# A nanobody against a Ppx/GppA phosphatase domain-containing protein

How does a binder grip a surface rich in alanine and glycine? This site, on a Ppx/GppA phosphatase domain-containing protein from Burkholderiales, mixes those small residues with a tryptophan, aliphatic side chains and scattered charges. Covering it means burying nonpolar surface without stranding polar groups. All structures here are predicted, and the outcomes come from scoring their interfaces rather than from measurement.

Target sequence: MALQRPSTPKRRSLPAAARPDPRREMLRDGLRQTVDHLKQRRADLIDAGTIADYVALNWLEWHGGSLRLTIVGGNVCKQMAPAAPTS

Starting nanobody: QVQLQESGGGLVQAGGSLRLSCTVSGRTFSTAVMGWFRQAAGKGREFVAAMLWTLGTTYHTDSVKGRFTISKDSAKNTMYLQMNSLKPEDTAVYYCAHQNSAQSLTDEELYKNWGQGTQVTVSS

Folding the sequences together gives this model.
């Protein structure tokens, strides 16, 4: 079987067997704001328990002593609807 | 309020070992990065090692890697710095410090709570 260039089709909906974890959903919903705080060097605005959970999910990581978004976390952000503009 | 108290400093010959302790009071352990810094006479304070308390992630500056180990005892609210193969260049006042920000483990300016320091002197 030749290697195929992966096509990552988005699932049409969550399968019935994949139950949403309310904590994981909350973390997913807050990830963009967390990334914005990191970009502004305002990690003091992020709850430490939340950071610990993001690192445990491999959505954030410590690199050279600094906290940053992983590729996995970046993909989570890309799967979310764009944030509404604020004015 | 977070309060920090170092202990375990002293005079030791080169090649020897010491273990520093940092006892923490207040509500720190669901939040924090804990770190060790040191300041030699006439020099600025420099980063030595840190850990993310809940995950146990640790970082050490290059000059102490393999010689110093940061660890904790959560039941005693205590962080340790095991210092082996000590050199005269390790002579300094050692401080423990705490921050609620997780932006960087090594950035001194993010650590808002500091102990009083404990002197470590390594003789030739």
């Amino acid at each position: 079987m030749a290697l195929q260039r992966p096509s990552t089709p988005k699932r049409r909906s969550l399968p019935a067997a994949a139950r949403p974890d309310p904590r994981r959903e909350m973390l997913r919903d807050g990830l963009r704001q967390t990334v914005d705080h990191l970009k502004q060097r305002r990690a003091d605005l992020i709850d430490a328990g939340t950071i610990a959970d993001y690192v445990a999910l491999n959505w954030l990581e410590w690199h050279g002593g600094s906290l940053r978004l992983t590729i996995v976390g970046g993909n989570v952000c890309k799967q979310m609807a764009p944030a509404a503009p604020t004015s | 309020q977070v309060q920090l108290q170092e202990s375990g400093g002293g005079l030791v010959q080169a090649g020897g070992s010491l273990r520093l302790s940092c006892t923490v009071s207040g509500r720190t352990f669901s939040t924090a990065v804990m770190g060790w810094f040191r300041q030699a006479a006439g020099k600025g304070r420099e980063f030595v090692a840190a850990m993310l308390w809940t995950l146990g992630t640790t970082y050490h500056t290059d000059s102490v890697k393999g010689r110093f180990t940061i660890s904790k005892d959560s039941a005693k609210n205590t962080m340790y710095l095991q210092m082996n193969s000590l050199k005269p260049e390790d002579t300094a006042v050692y401080y423990c410090a705490h921050q609620n920000s997780a932006q960087s483990l090594t950035d001194e300016e993010l650590y808002k709570n500091w102990g009083q320091g404990t002197q470590v002197t390594v003789s030739s």

Numbering runs sequentially along each chain rather than following an antibody scheme. Mutations are always in the nanobody, and each design is built on and compared with the current lead, initially the starting sequence.

## 1. A32T + L52K

This pair is expected to reduce affinity sharply, and no reliable binding pose emerges. Ala32 in CDR1 has no persistent target contact, while Leu52 in CDR2 rests against target Trp62. Trading that hydrophobic contact for a charge is the likelier problem, though the threonine may contribute.

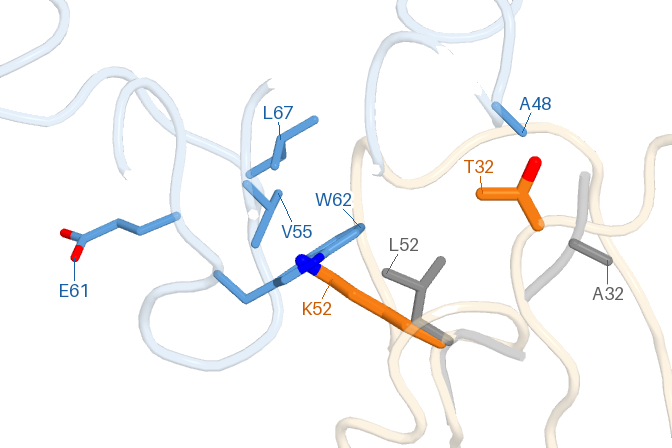
L52K + A32T overlaid on the earlier pose near target Val55, Glu61 and Trp62, with old side chains gray, new ones orange and target residues blue. The close-ups each come from a single predicted structure, whose polar contacts are dashed; the text goes by what most predictions agree on, which may be fewer bonds.

## 2. S101N + L105P

By the score, this CDR3 design is far inferior, and its placement is uncertain. Ser101 only grazes target Ala43 and Asp44, but Leu105 covers target Trp62 and Gly65 and makes a main-chain hydrogen bond with the latter. Proline lacks an amide hydrogen and restricts the backbone, so it could disrupt that pairing.

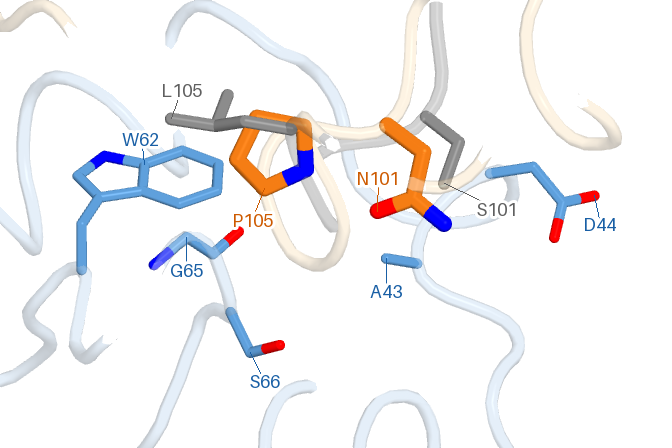
S101N + L105P superimposed on the earlier pose beside target Ala43, Asp44, Trp62 and Gly65.

## 3. L55E + Q103S

A much weaker binder is expected, with no dependable pose. Leu55 in CDR2 lies against target Ala52 and Val55, poor partners for a carboxylate. Gln103 in CDR3 hydrogen-bonds to the backbone of target Leu38, Arg42 and Ala43, while its main chain pairs with target Leu67. Serine is probably too short for that network, so either mutation could be responsible.

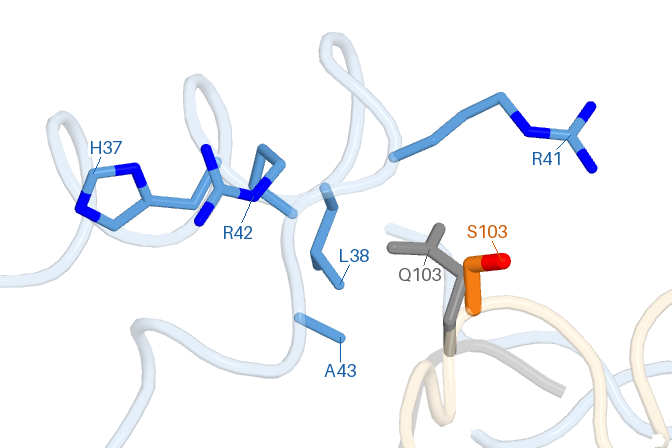
Q103S among target Leu38, Arg41, Arg42 and Ala43.

## 4. Q103R + L105V

These CDR3 mutations are expected to reduce affinity greatly, and the model cannot place the nanobody with confidence. Arginine has the length but lacks glutamine's ability to both donate and accept hydrogen bonds. Valine, shorter than leucine, may also cover target Trp62 less well.

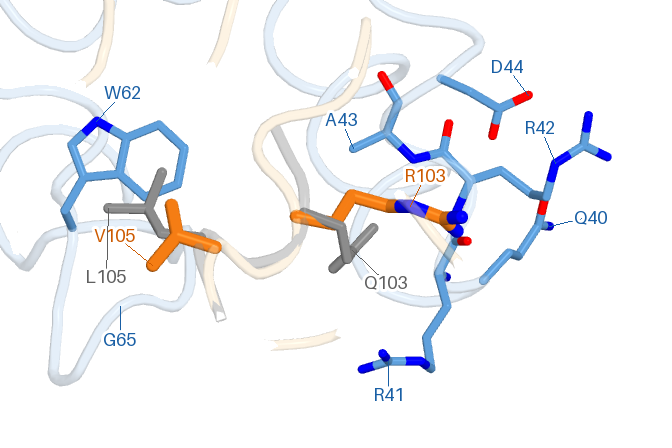
Q103R + L105V overlaid on the earlier pose near target Arg41, Arg42, Ala43, Trp62 and Gly65.

## 5. T57I

T57I is expected to enhance affinity and becomes the current lead. In CDR2, threonine only brushes target Trp62, whereas isoleucine settles against it. Both are beta-branched, so the benefit probably comes from replacing a hydroxyl with more hydrocarbon beside the indole.

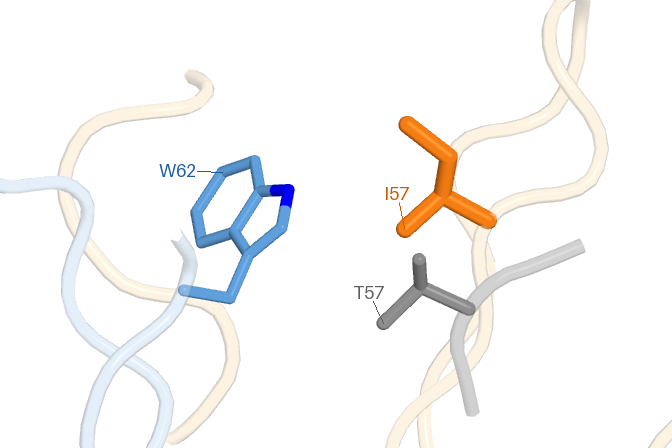
T57I next to target Trp62.

## 6. T54S

The score is essentially unchanged by T54S, and the current lead stays. Thr54 in CDR2 makes a glancing contact with target Ala48 that serine does not maintain. That contact apparently contributes little.

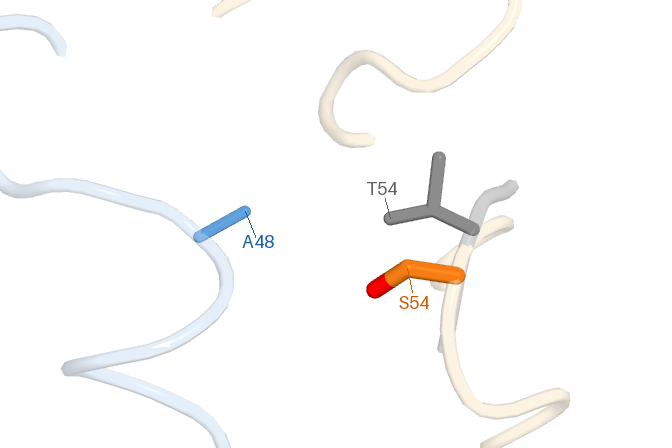
T54S near target Ala48.

## 7. Q103L + S104T

This CDR3 pair is far inferior by the score and yields no trustworthy pose. Leucine could in principle mimic Gln103's packing against target Leu38, Arg41 and Ala43, but not its side-chain hydrogen bonds. Ser104 merely skims target Gly65 and Ser66, so suspicion falls mainly on losing the amide.

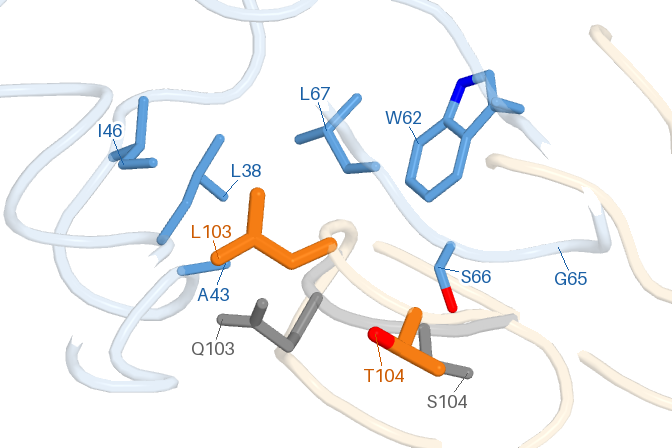
Q103L + S104T superimposed on the earlier pose among target Leu38, Ala43, Gly65, Ser66 and Leu67.

## 8. Y59A + N100T

The design is expected to be a much weaker binder. Tyr59 in CDR2 lies over target Gly64 and Gly65, and Asn100 in CDR3 lightly touches target Asp44; neither replacement keeps a lasting contact. Glycines leave the backbone open to a flat ring, so removing the aromatic is plausibly the larger cost.

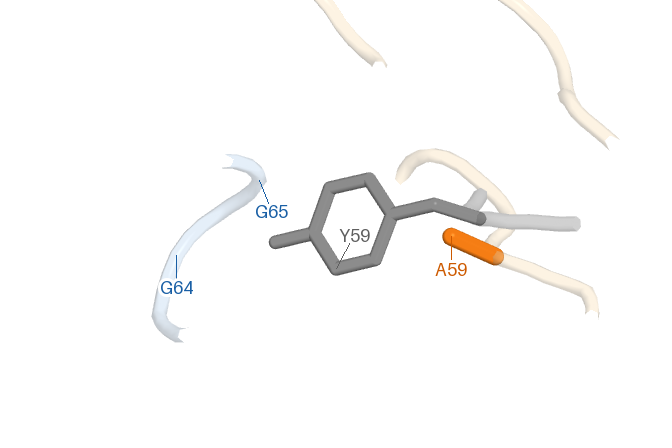
Y59A opposite target Gly64 and Gly65.

## 9. A102P + D107Y

A large reduction in affinity is expected from these CDR3 mutations. Proline meets target Ala43 and Ile51, where Ala102 meets target Trp62. Tyrosine gives up Asp107's salt bridge with target Arg41 and only grazes target Ser66. Nanobody Ser104 gains a hydrogen bond to Ser66, apparently too little to offset the lost charge pair or altered loop.

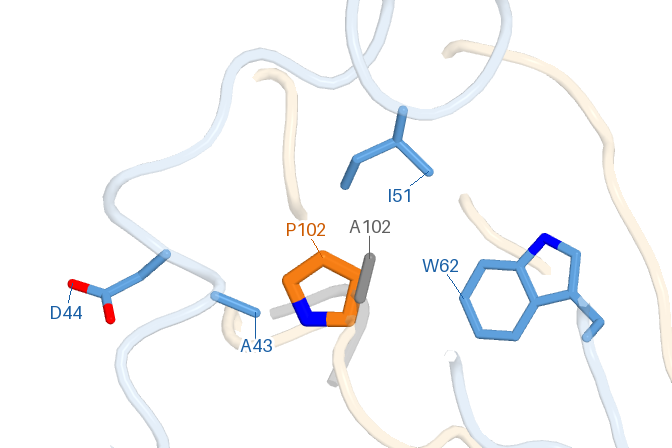
A102P amid target Ala43, Asp44, Ile51 and Trp62.

## 10. Y59W

Y59W scores about level with the current lead and is not carried forward. Tryptophan keeps the contacts with target Gly64 and Gly65 and reaches target Trp62, while nanobody Ser104 again bonds to target Ser66. The larger ring fits, but the extra contacts bring no evident benefit.

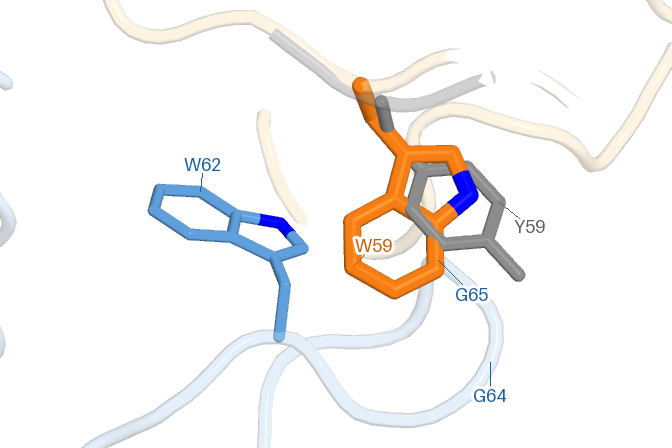
Y59W beside target Trp62, Gly64 and Gly65.

## 11. Y59F + L105F

This combination is superior by the score and becomes the current lead. Phe59 still covers target Gly64 and Gly65, so the tyrosine hydroxyl seems dispensable. Phe105 retains leucine's partners, target Trp62 and Gly65, and the main-chain hydrogen bond. A ring may fit that surface more closely, but neither mutation is tested alone. The Ser104 bond to target Ser66 also appears, though it did so in designs 9 and 10 without a net gain.

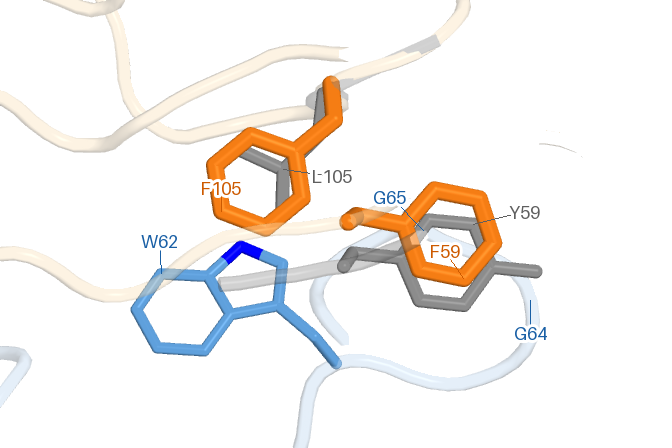
Y59F + L105F against target Trp62, Gly64 and Gly65.

## 12. T54P + L55F

A stronger binder is expected from this CDR2 pair, which becomes the current lead. Leu55 contacts only target Ala52 at this stage, whereas phenylalanine spreads across target Ala48, Gly49 and Ala52, a helical face whose small residues leave room for a ring. Pro54 makes no sustained contact but might help by stiffening the loop.

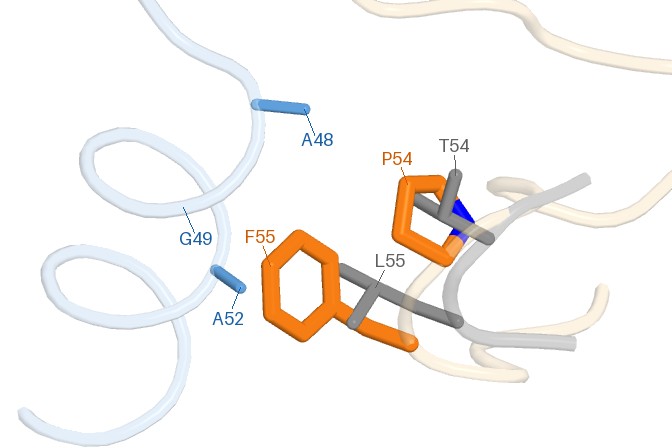
T54P + L55F facing target Ala48, Gly49 and Ala52.

## 13. I57T

Reverting to threonine is expected to reduce affinity, so isoleucine stays. Ile57 now contacts both target Ala52 and Trp62, while threonine only skims the tryptophan. Together with design 5, this isolates the preference for isoleucine in two backgrounds.

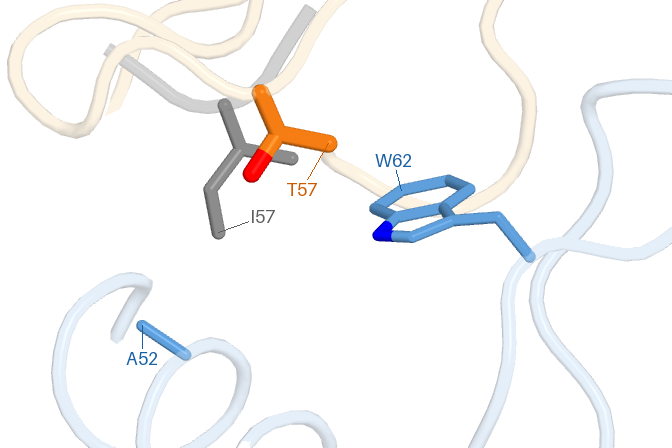
I57T near target Ala52 and Trp62.

## 14. S101R + A102R

The double arginine design is far inferior by the score. Ser101 rests on target Asp44; Arg101 adds a salt bridge there and a hydrogen bond to target Arg41's backbone. Arg102 keeps the contact with target Ile51, reaches Ala48 and bonds to the backbone of Asp44 and Ile46, but loses Ala102's main-chain bond to target Trp62. These contacts do not readily explain the drop; crowding or the cost of desolvating charges may.

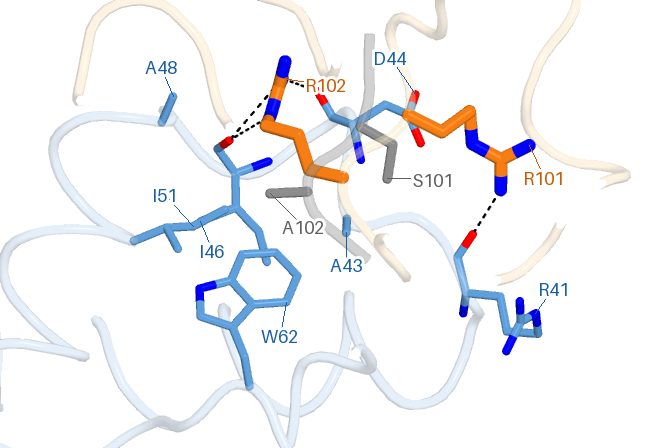
S101R + A102R among target Arg41, Asp44, Ile46, Ile51 and Trp62.

## 15. F55W + S101M

Together, these mutations are expected to reduce affinity substantially. Trp55 covers the same target residues as phenylalanine, and Met101 adds target Ala43 to serine's contact with Asp44. Nanobody Gln103, however, loses its hydrogen bond to target Arg42's backbone, suggesting that added bulk at either position shifts the fit.

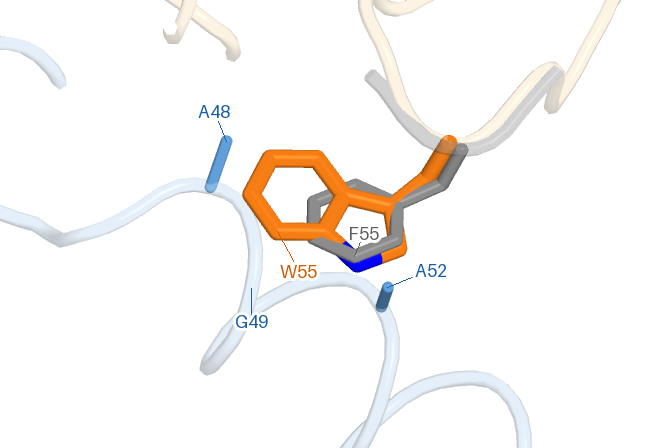
F55W over target Ala48, Gly49 and Ala52.

## 16. T106R + D107G

This CDR3 design is expected to be a weaker binder. Arg106 leans on target Gly65, which threonine only brushes, but Gly107 forfeits the salt bridge with target Arg41. As in design 9, losing that charge pair is a plausible cause, though it is not isolated.

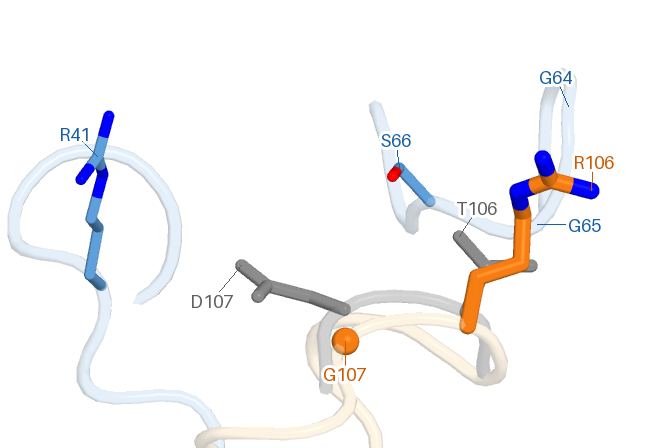
T106R + D107G near target Arg41, Gly64, Gly65 and Ser66.

## 17. S101W + S104Y

By the score this pair is far inferior, with no convincing pose. Ser101 sits against target Asp44, and Ser104 hydrogen-bonds to target Ser66. Large rings at these positions probably crowd CDR3 out of its seat.

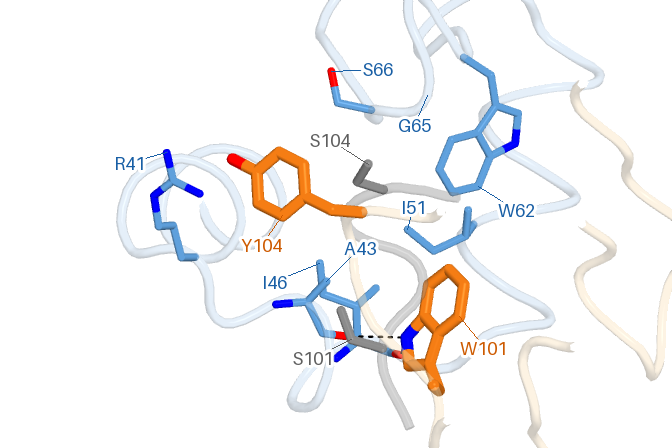
S101W + S104Y near target Arg41, Ala43, Trp62 and Ser66.

## What the target wants

Design 12 is the best overall, carrying T54P + L55F + T57I + Y59F + L105F. Its interface is confidently modelled, and it is expected to be a much stronger binder than the starting nanobody.

Final sequence: QVQLQESGGGLVQAGGSLRLSCTVSGRTFSTAVMGWFRQAAGKGREFVAAMLWPFGITFHTDSVKGRFTISKDSAKNTMYLQMNSLKPEDTAVYYCAHQNSAQSFTDEELYKNWGQGTQVTVSS

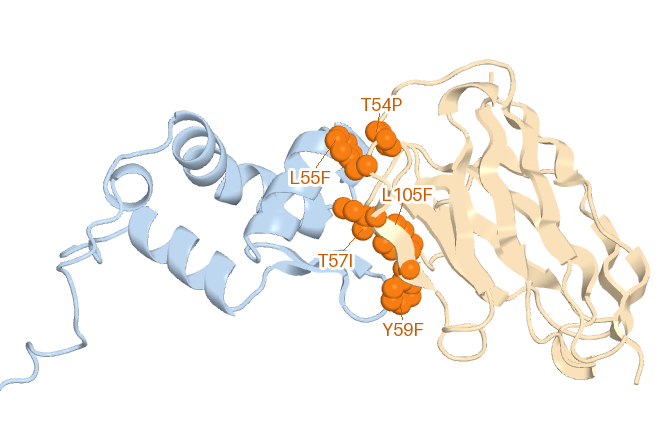
The final complex, with the target pale blue, the nanobody pale orange and side chains that differ from the start as orange spheres.

The predictions favor a polar CDR3 anchor beside a hydrophobic patch. Gln103 supplies an amide for the target backbone at Leu38, Arg42 and Ala43, and Asp107 supplies a counter-charge for target Arg41. Small residues at nanobody positions 101, 102 and 104 appear to let the loop sit close.

The favored patch puts Phe55 over target Ala48, Gly49 and Ala52, Ile57 and Phe105 against target Trp62, and an aromatic at position 59 over target Gly64 and Gly65. Isoleucine at 57 is the only gain isolated by a single mutation.

On the evidence of paired mutations, the predictions disfavor replacing Gln103 or Asp107, enlarging the small CDR3 residues, placing charges at 52 or 55, and putting proline or valine at 105. Extra contacts alone are a poor guide, since several designs add them and still score lower.